# Reading an interface: a minibinder against ribonuclease H

The target is ribonuclease H from Anaeromyxobacter dehalogenans, an enzyme that cleaves the RNA strand of RNA-DNA hybrids.

Target sequence: MSQARFIAFSDGSALVNPGGPGGTGYVVLDRARPAYRFGGTRWVEDGPNAVTNNRMELRAVLEALEGLPGGEAVQVISDSRYVVDALSRWIHGWRRKGWRTASGEPVLNRDLIEALDARARDLSVTYTWVRGHDGHAVNEVVDQLAQAAARGVAGPGEAEVVAALRAEAFLAGGPPAPRSSRA

The starting binder, a helical protein of 80 residues: MSIEEEIRKAFAEILSGGSTDPDDLVPAVYEVKEKFSDKLSADPNVRKIFIKVVKDVLFKRLGKLDKETNEFIAEIAREL

Modelled complex:
């Protein structure tokens, strides 16, 4: 079975939960070229959409998927069980029920969930959970990007991103190899 | 109102439709967790109360706490 052309790693962080400020971080690899991009955004929102950990996790995915060419397959890798379950499982029922809970209230983070659902119409997205802080080099870089964005400071640069991609064999001077299991 | 009563009220409001579907119950746990995230971060006793209430709500709606449900509860507890 062929792998997705794009792999998107994402993470979100809130310095105060709830309330923020918060940050997003992502690394996106185009395996066909290969090429990569990375970044993060600082978020300071109040009111009903105030910054939370889960909102930053969802925003990080949305930013990672931004600009990807339609019709392509994307594997999104996240250490958020909420993000993975929301976008791969619960979203189907939410869509059928008009984005409302059983009590008739809008589902939590409806604005971001709907935006992600709309983006997934243009892409073939799969979601993979990884345990955070478990030695996944690229996941550690996106965590650092999100944390730095939330603090308004410089985060990991290109050298750190490249080193992480190479450590997990995504950039090895040729087509990326399948990830080795830990011995 | 005690913190326990506040948490139980939040679950009752979100689950007022009487659903017994895990695909409604699990998102409700995350919604209530989010609503009380500041208090959960600040106070280990609130974390203990939250887990107690989660167990009670899931047992009431599912009729049992099977292996999968207990694993979910343990995962939530680790996230607190």
């Amino acid at each position: 079975m062929s792998q997705a052309r794009f792999i998107a790693f994402s993470d979100g962080s809130a310095l105060v939960n709830p309330g923020g400020p918060g940050g997003t971080g992502y690394v996106v690899l185009d395996r066909a070229r290969p090429a990569y991009r990375f970044g993060g955004t600082r978020w300071v929102e109040d009111g009903p959409n105030a910054v939370t950990n889960n909102r930053m996790e969802l925003r990080a995915v949305l930013e990672a998927l931004e600009g990807l060419p339609g019709g392509e397959a994307v594997q999104v890798i996240s250490d958020s069980r909420y993000v993975v379950d929301a976008l791969s499982r619960w979203i189907h029922g939410w869509r059928r029920k008009g984005w409302r809970t059983a009590s008739g209230e809008p589902v939590l983070n409806r604005d971001l969930i709907e935006a992600l659902d709309a983006r997934a119409r243009d892409l073939s997205v799969t979601y993979t959970w990884v345990r955070g802080h478990d030695g996944h080099a690229v996941n550690e870089v996106v965590d650092q990007l999100a944390q730095a964005a939330a603090r308004g400071v410089a985060g990991p640069g290109e050298a750190e991103v490249v080193a992480a991609l190479r450590a997990e064999a995504f950039l090895a001077g040729g087509p990326p190899a399948p990830r080795s299991s830990r011995a | 109102m005690s913190i326990e009563e506040e948490i139980r009220k939040a679950f009752a409001e979100i689950l007022s439709g009487g659903s017994t579907d895990p695909d409604d119950l699990v998102p409700a746990v995350y919604e209530v967790k989010e609503k009380f995230s500041d208090k959960l971060s600040a106070d280990p006793n609130v974390r203990k109360i939250f887990i107690k209430v989660v167990k009670d709500v899931l047992f009431k709606r599912l009729g049992k706490l099977d292996k999968e449900t207990n694993e979910f509860i343990a995962e939530i507890a680790r996230e607190l």

The site on the target combines helices and loops. The helices present aromatic Y82, W90 and W94 alongside positively charged R81, R89 and K97. The loops supply N17, P18, T52, R131 and much of the stretch from T101 to L108. The binder faces this surface mainly with helix 2.

All structures and outcomes here come from computation, and none has been measured in an experiment. Each design makes one swap in the parent, the best design so far, and is compared with it.

## 1. E to Q at position 79

Binder E79, in helix 4, only grazes target R81. In our computational screen, the swap is predicted to leave binding about the same. Q79 makes the same glancing contact, suggesting that the negative charge contributes little here. The starting design remains the parent.

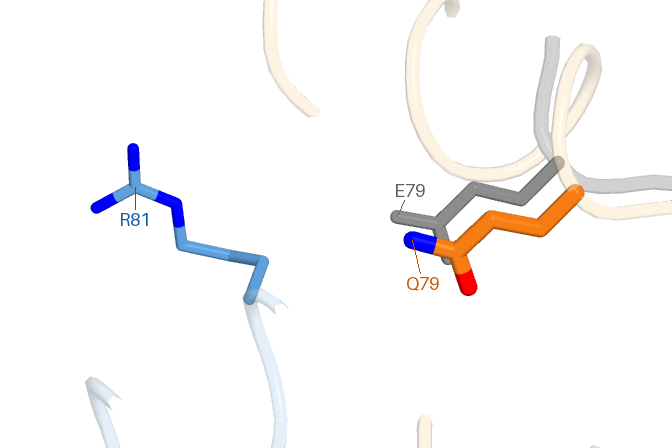
E to Q at position 79 beside target R81, with the old side chain in gray, the new one in orange and the target in blue. The close-ups each come from a single predicted structure, whose polar contacts are dashed; some don't hold up in repeat predictions, and the text doesn't count them.

## 2. S to T at position 16

Binder S16 sits in a loop, just within reach of target S103. Under this swap, predicted binding is essentially unaffected. T16 also only brushes S103, so its extra methyl group probably finds little to rest against. We keep S16.

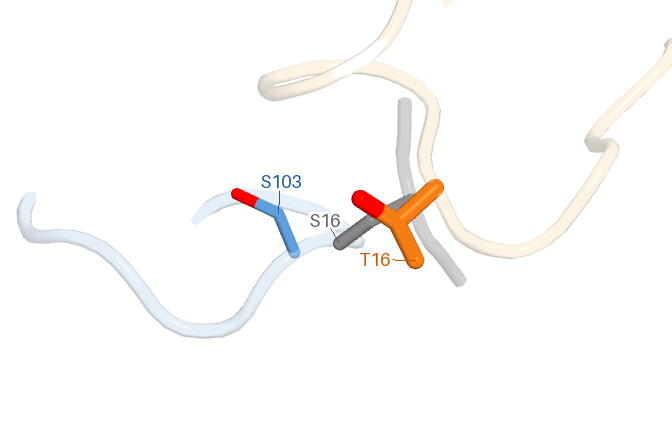
S to T at position 16, with target S103.

## 3. V to F at position 26

Binder V26, in helix 2, lies against target W90. Think of this swap as a large upgrade to predicted binding.

F26 meets the same tryptophan, and binder helix 4 gains contacts: E68 forms a salt bridge with target R89, F72 rests on target W90, and E75 leans on target R81. Valine is short and branches close to the backbone. A longer hydrophobic side chain plausibly covers the broad indole ring better and helps the neighboring helix settle. This design becomes the parent.

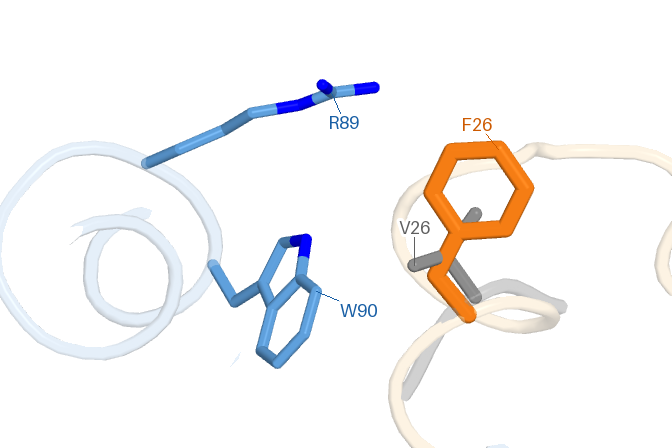
V to F at position 26, with target R89 and W90.

## 4. D to A at position 38

Binder D38, farther along helix 2, contacts target P18. The screen predicts that this swap strengthens binding slightly. A38 keeps the contact. A methyl group likely suits the nonpolar proline ring better than a carboxylate does, and alanine also favors a helix. A38 is carried forward.

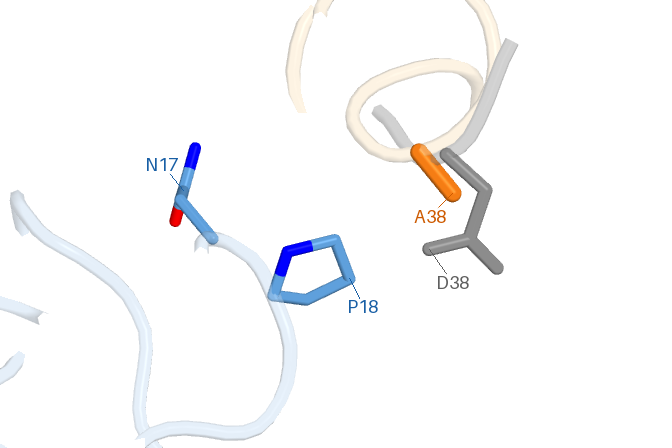
D to A at position 38, with target N17 and P18.

## 5. P to V at position 27

Binder P27, in helix 2, nestles against target W90 and W94. With valine here, modelled binding is worse.

V27 touches both tryptophans and adds target T101, but the salt bridge from binder D24 to target K97 disappears, as does the packing of binder I14 against T101. The compact proline ring may seat this parent better. An added contact need not mean a better interface, and P27 stays.

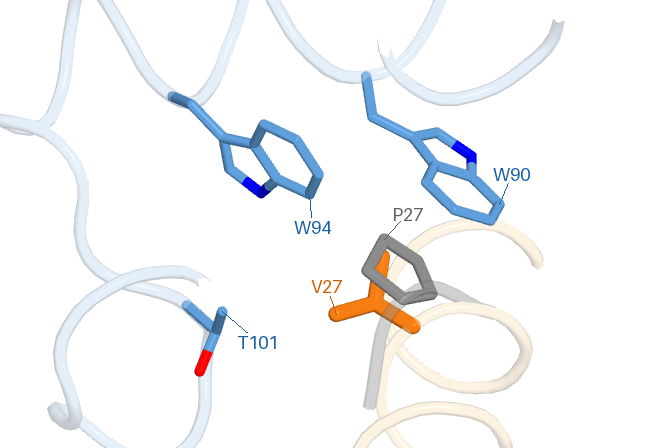
P to V at position 27, with target W90, W94 and T101.

## 6. Y to I at position 30

Binder Y30, in helix 2, rests against target Y82 and W90. Think of isoleucine as a downgrade to predicted binding. I30 retains both partners, but binder E31 loses its hydrogen bond to the backbone of target L108. A branched aliphatic group probably fits these aromatic neighbors less well than tyrosine does. The parent is unchanged.

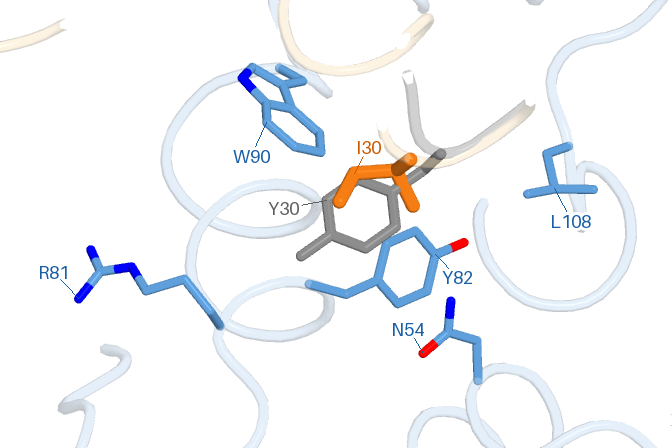
Y to I at position 30, with target residues including Y82, W90 and L108.

## 7. Y to F at position 30

This swap removes only the hydroxyl of binder Y30, leaving the ring that meets target Y82 and W90. In the screen, it is predicted to weaken binding.

F30 still contacts both, yet the hydrogen bond from binder E31 to target L108 is lost again, and binder F72 leaves target W90. An aromatic ring alone appears insufficient. The hydroxyl may help position the helix, although the contacts reveal no hydrogen-bond partner for it in the parent. We keep Y30.

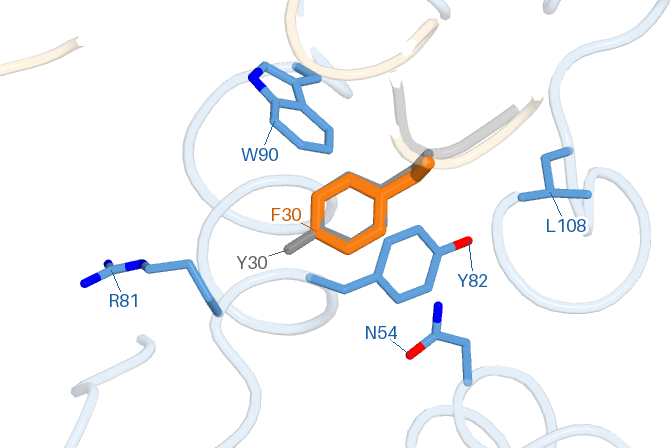
Y to F at position 30, with target residues including Y82, W90 and L108.

## 8. E to I at position 31

Binder E31, in helix 2, lies against target L108 and hydrogen-bonds to its backbone. Under this swap, computed binding is slightly worse. I31 cannot make that bond and only skims target T101 and L108. New hydrogen bonds elsewhere, including one from binder E34 to target N54, may soften the loss. E31 stays.

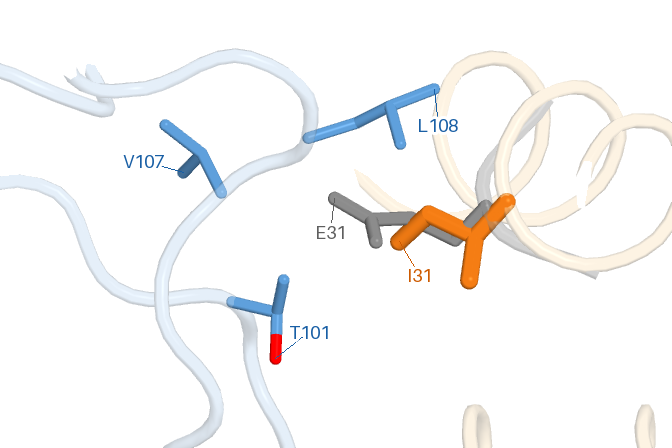
E to I at position 31, with target T101, V107 and L108.

## 9. S to L at position 37

Binder S37, in helix 2, makes only faint contact with target N17 and P18 in the parent. Think of leucine as an upgrade to predicted binding.

L37 presses against both residues and reaches target T52, while binder E31 gains contact with target T101. The larger nonpolar side chain seems to fill space between the target's loops that serine leaves open. The new parent carries F26, L37 and A38.

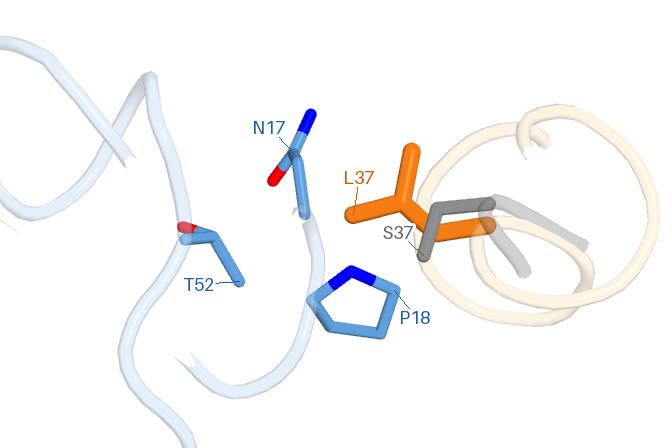
S to L at position 37, with target N17, P18 and T52.

## 10. G to D at position 63

Binder G63 lies in a loop and has no lasting contact with the target. The screen predicts about the same binding after the swap. D63 finds no partner either, which probably explains the result, although binder K35 picks up a salt bridge with target E105. We keep G63.

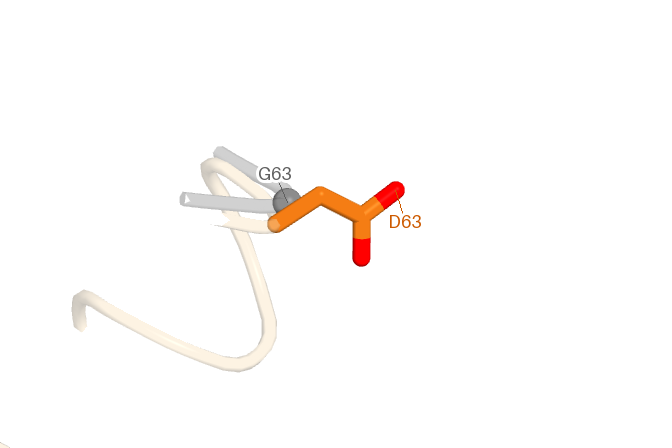
G to D at position 63, with no target residue near enough to draw.

## 11. E to Y at position 31

Binder E31 now contacts target T101, V107 and L108, and retains its hydrogen bond to the L108 backbone. With tyrosine here, predicted binding is largely unaffected.

Y31 trades those partners for target E105, and the backbone of binder I14 gains a hydrogen bond to target S103. These gains may offset the losses. Unlike isoleucine in the earlier parent, tyrosine finds another surface to lie against. The parent retains E31.

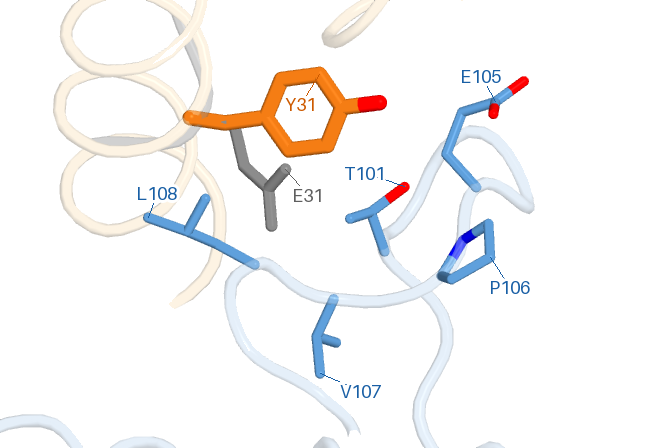
E to Y at position 31, with target T101, E105, P106, V107 and L108.

## 12. P to V at position 27

We return to binder P27, still against target W90 and W94, in a parent that now has L37. Think of the swap here as neutral for predicted binding.

V27 again adds target T101, and binder D24 again loses its salt bridge to target K97. These shifts resemble those in design 5 and do not explain the different outcome. A swap's effect may depend on its parent. P27 stays.

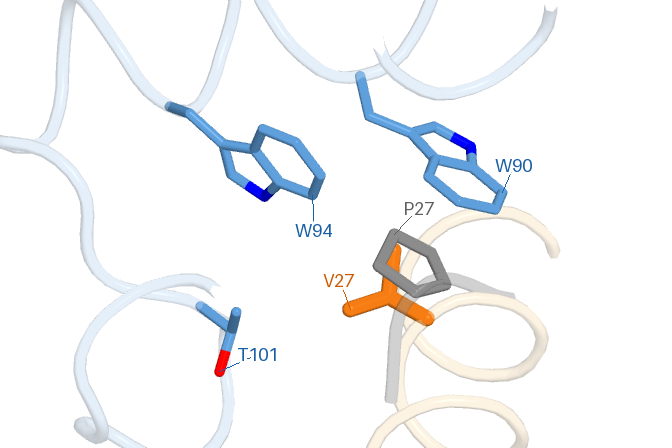
P to V at position 27, with target W90, W94 and T101.

## 13. I to V at position 14

Binder I14, in helix 1, rests on target T101. In the screen, shortening it is predicted to leave binding much as it was. V14 gives up T101 and merely brushes target A102 and S103, suggesting that the original contact is dispensable. The swap is not carried forward.

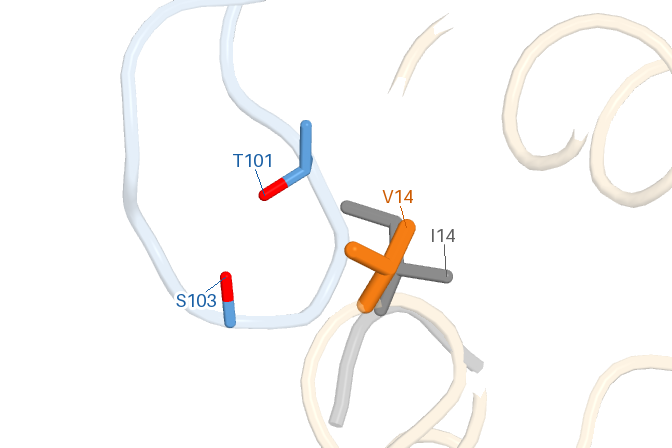
I to V at position 14, with target T101 and S103.

## 14. S to N at position 41

Binder S41, in helix 2, hydrogen-bonds to the backbone of target N17. Under this swap, modelled binding is about the same. N41 also bonds to that backbone, so either small polar side chain seems able to do the job. We keep S41.

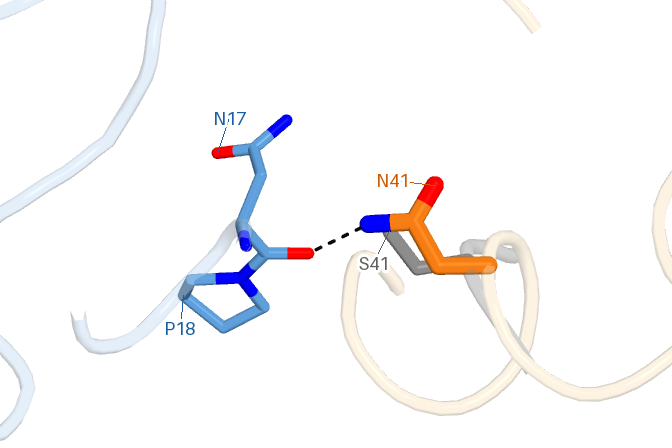
S to N at position 41, with target N17 and P18.

## 15. D to E at position 56

Binder D56, in helix 3, has no consistent partner on the target. Think of this swap as neutral for computed binding. E56 keeps the charge and likewise stays out of the interface, so there is probably little for it to change. The parent stands.

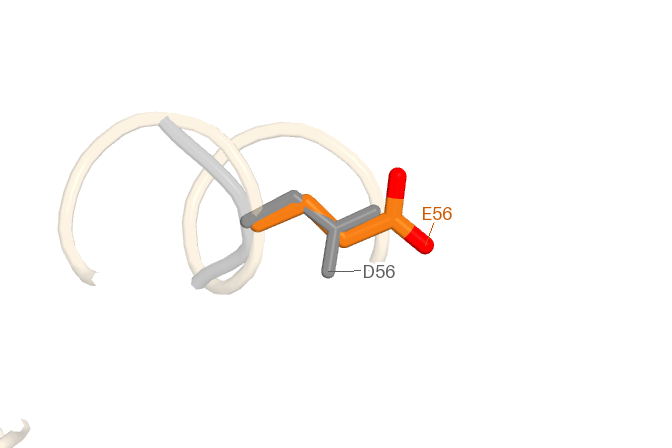
D to E at position 56, with no target residue near enough to draw.

## 16. F to L at position 26

Binder F26 lies against target W90. The screen predicts that leucine leaves binding roughly unchanged. L26 maintains the contact, which suggests that this position does not require an aromatic ring. Leucine and phenylalanine both extend farther than valine, and that hydrophobic reach may be what matters. F26 stays.

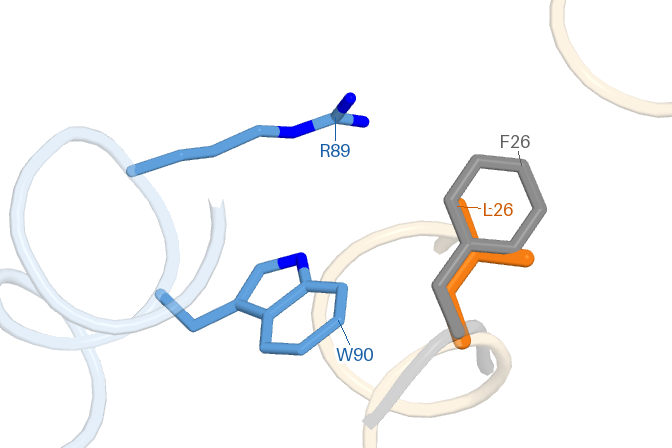
F to L at position 26, with target R89 and W90.

## 17. L to T at position 37

Binder L37 spans target N17, P18 and T52. With threonine in its place, predicted binding is worse.

T37 contacts N17 and P18 but misses T52, and binder A38 loses its contact with P18. Serine and threonine are both shorter and more polar than leucine, and both rank below it. This supports the inference that the position needs nonpolar bulk reaching T52. We keep L37.

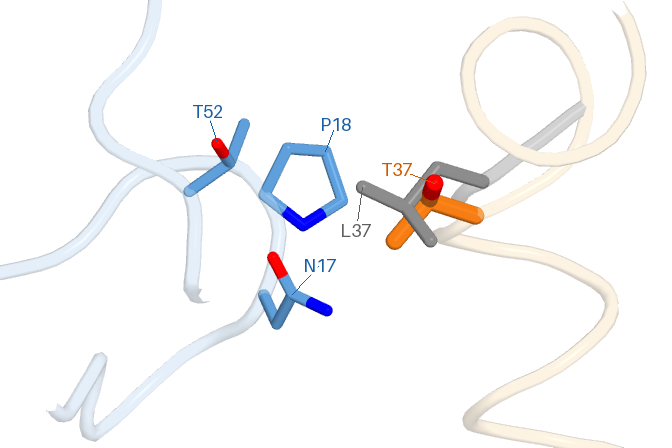
L to T at position 37, with target N17, P18 and T52.

## 18. Y to I at position 30

Binder Y30, against target Y82 and W90, is now replaced in the parent carrying L37. Think of the swap as a downgrade to predicted binding here too. I30 keeps both aromatic partners, while binder E31 loses contact with target T101 and V107. Every replacement of Y30 disturbs E31 in some way, so tyrosine may help hold this part of helix 2 in place. Y30 stays.

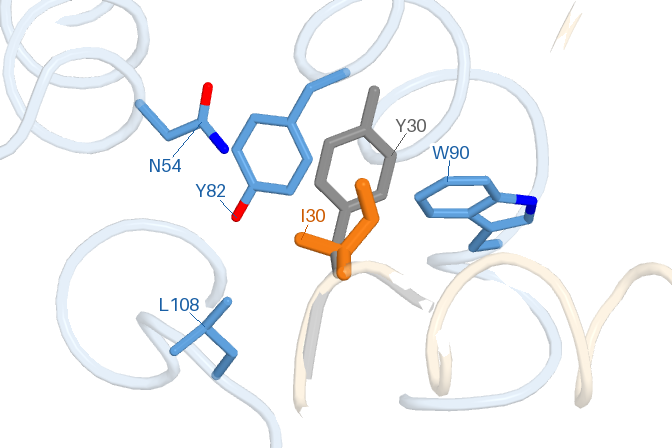
Y to I at position 30, with target N54, Y82, W90 and L108.

## 19. F to V at position 26

This swap returns binder F26, which rests on target W90, to the starting residue while retaining L37 and A38. In our screen, it is predicted to weaken binding greatly.

V26 still touches W90, but binder I14 and E31 both lose target T101, and E31 also loses target V107. Valine again seems too short to seat the helix well, and L37 and A38 do not make up for it. The parent keeps F26.

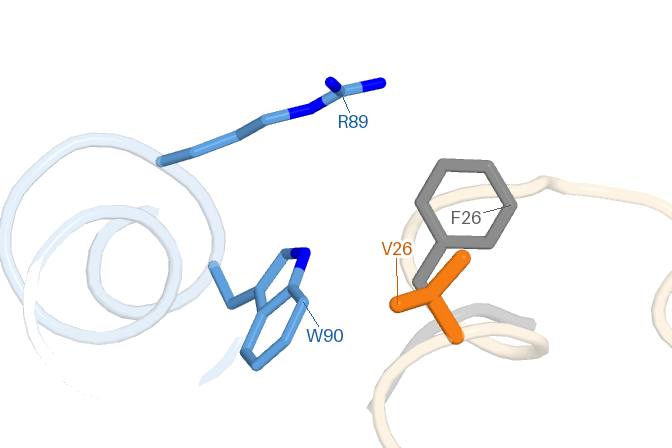
F to V at position 26, with target R89 and W90.

## What this target wants from a binder

The best design overall is design 9, which combines V to F at position 26, S to L at position 37 and D to A at position 38. Its predicted binding is far better than that of the starting design, and its interface is modelled with confidence.

Final sequence: MSIEEEIRKAFAEILSGGSTDPDDLFPAVYEVKEKFLAKLSADPNVRKIFIKVVKDVLFKRLGKLDKETNEFIAEIAREL

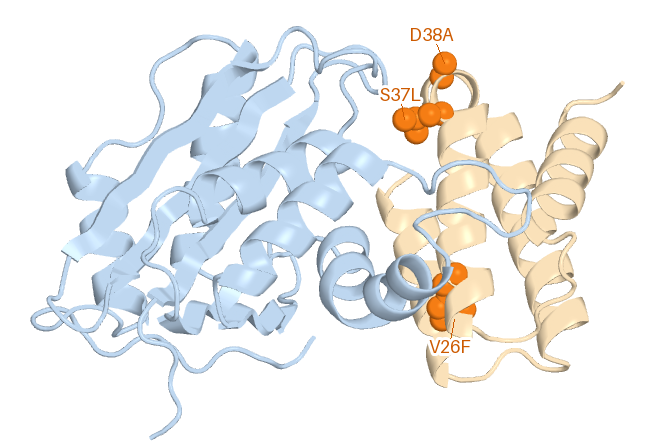
The whole final complex, with the target in pale blue, the binder in pale orange and the side chains that differ from the start as orange spheres.

The predictions favor an interface carried by binder helix 2, especially positions 26, 30 and 37. Position 26 needs a hydrophobic side chain with reach, phenylalanine or leucine, against target W90. Position 30 prefers tyrosine, hydroxyl included, against target Y82 and W90. Position 37 does best with leucine spanning target N17, P18 and T52, and alanine at neighboring position 38 adds a slight benefit.

Other binder positions allow more choice. Position 31 accepts glutamate or tyrosine, each finding its own contacts on a target loop, and position 41 accepts serine or asparagine for a hydrogen bond to the target's backbone. Proline is the safer residue at position 27, where valine is neutral at best. Binder D23 and E68 pair with target R89, and binder D24 with target K97, although no swap tests these salt bridges directly.

The predictions argue most strongly against valine at binder position 26. They also disfavor isoleucine or phenylalanine at 30, a short polar residue at 37 and, mildly, isoleucine at 31. The swaps tried at peripheral or noncontacting positions change little, so attention belongs on how the side chains of helix 2 fit the target.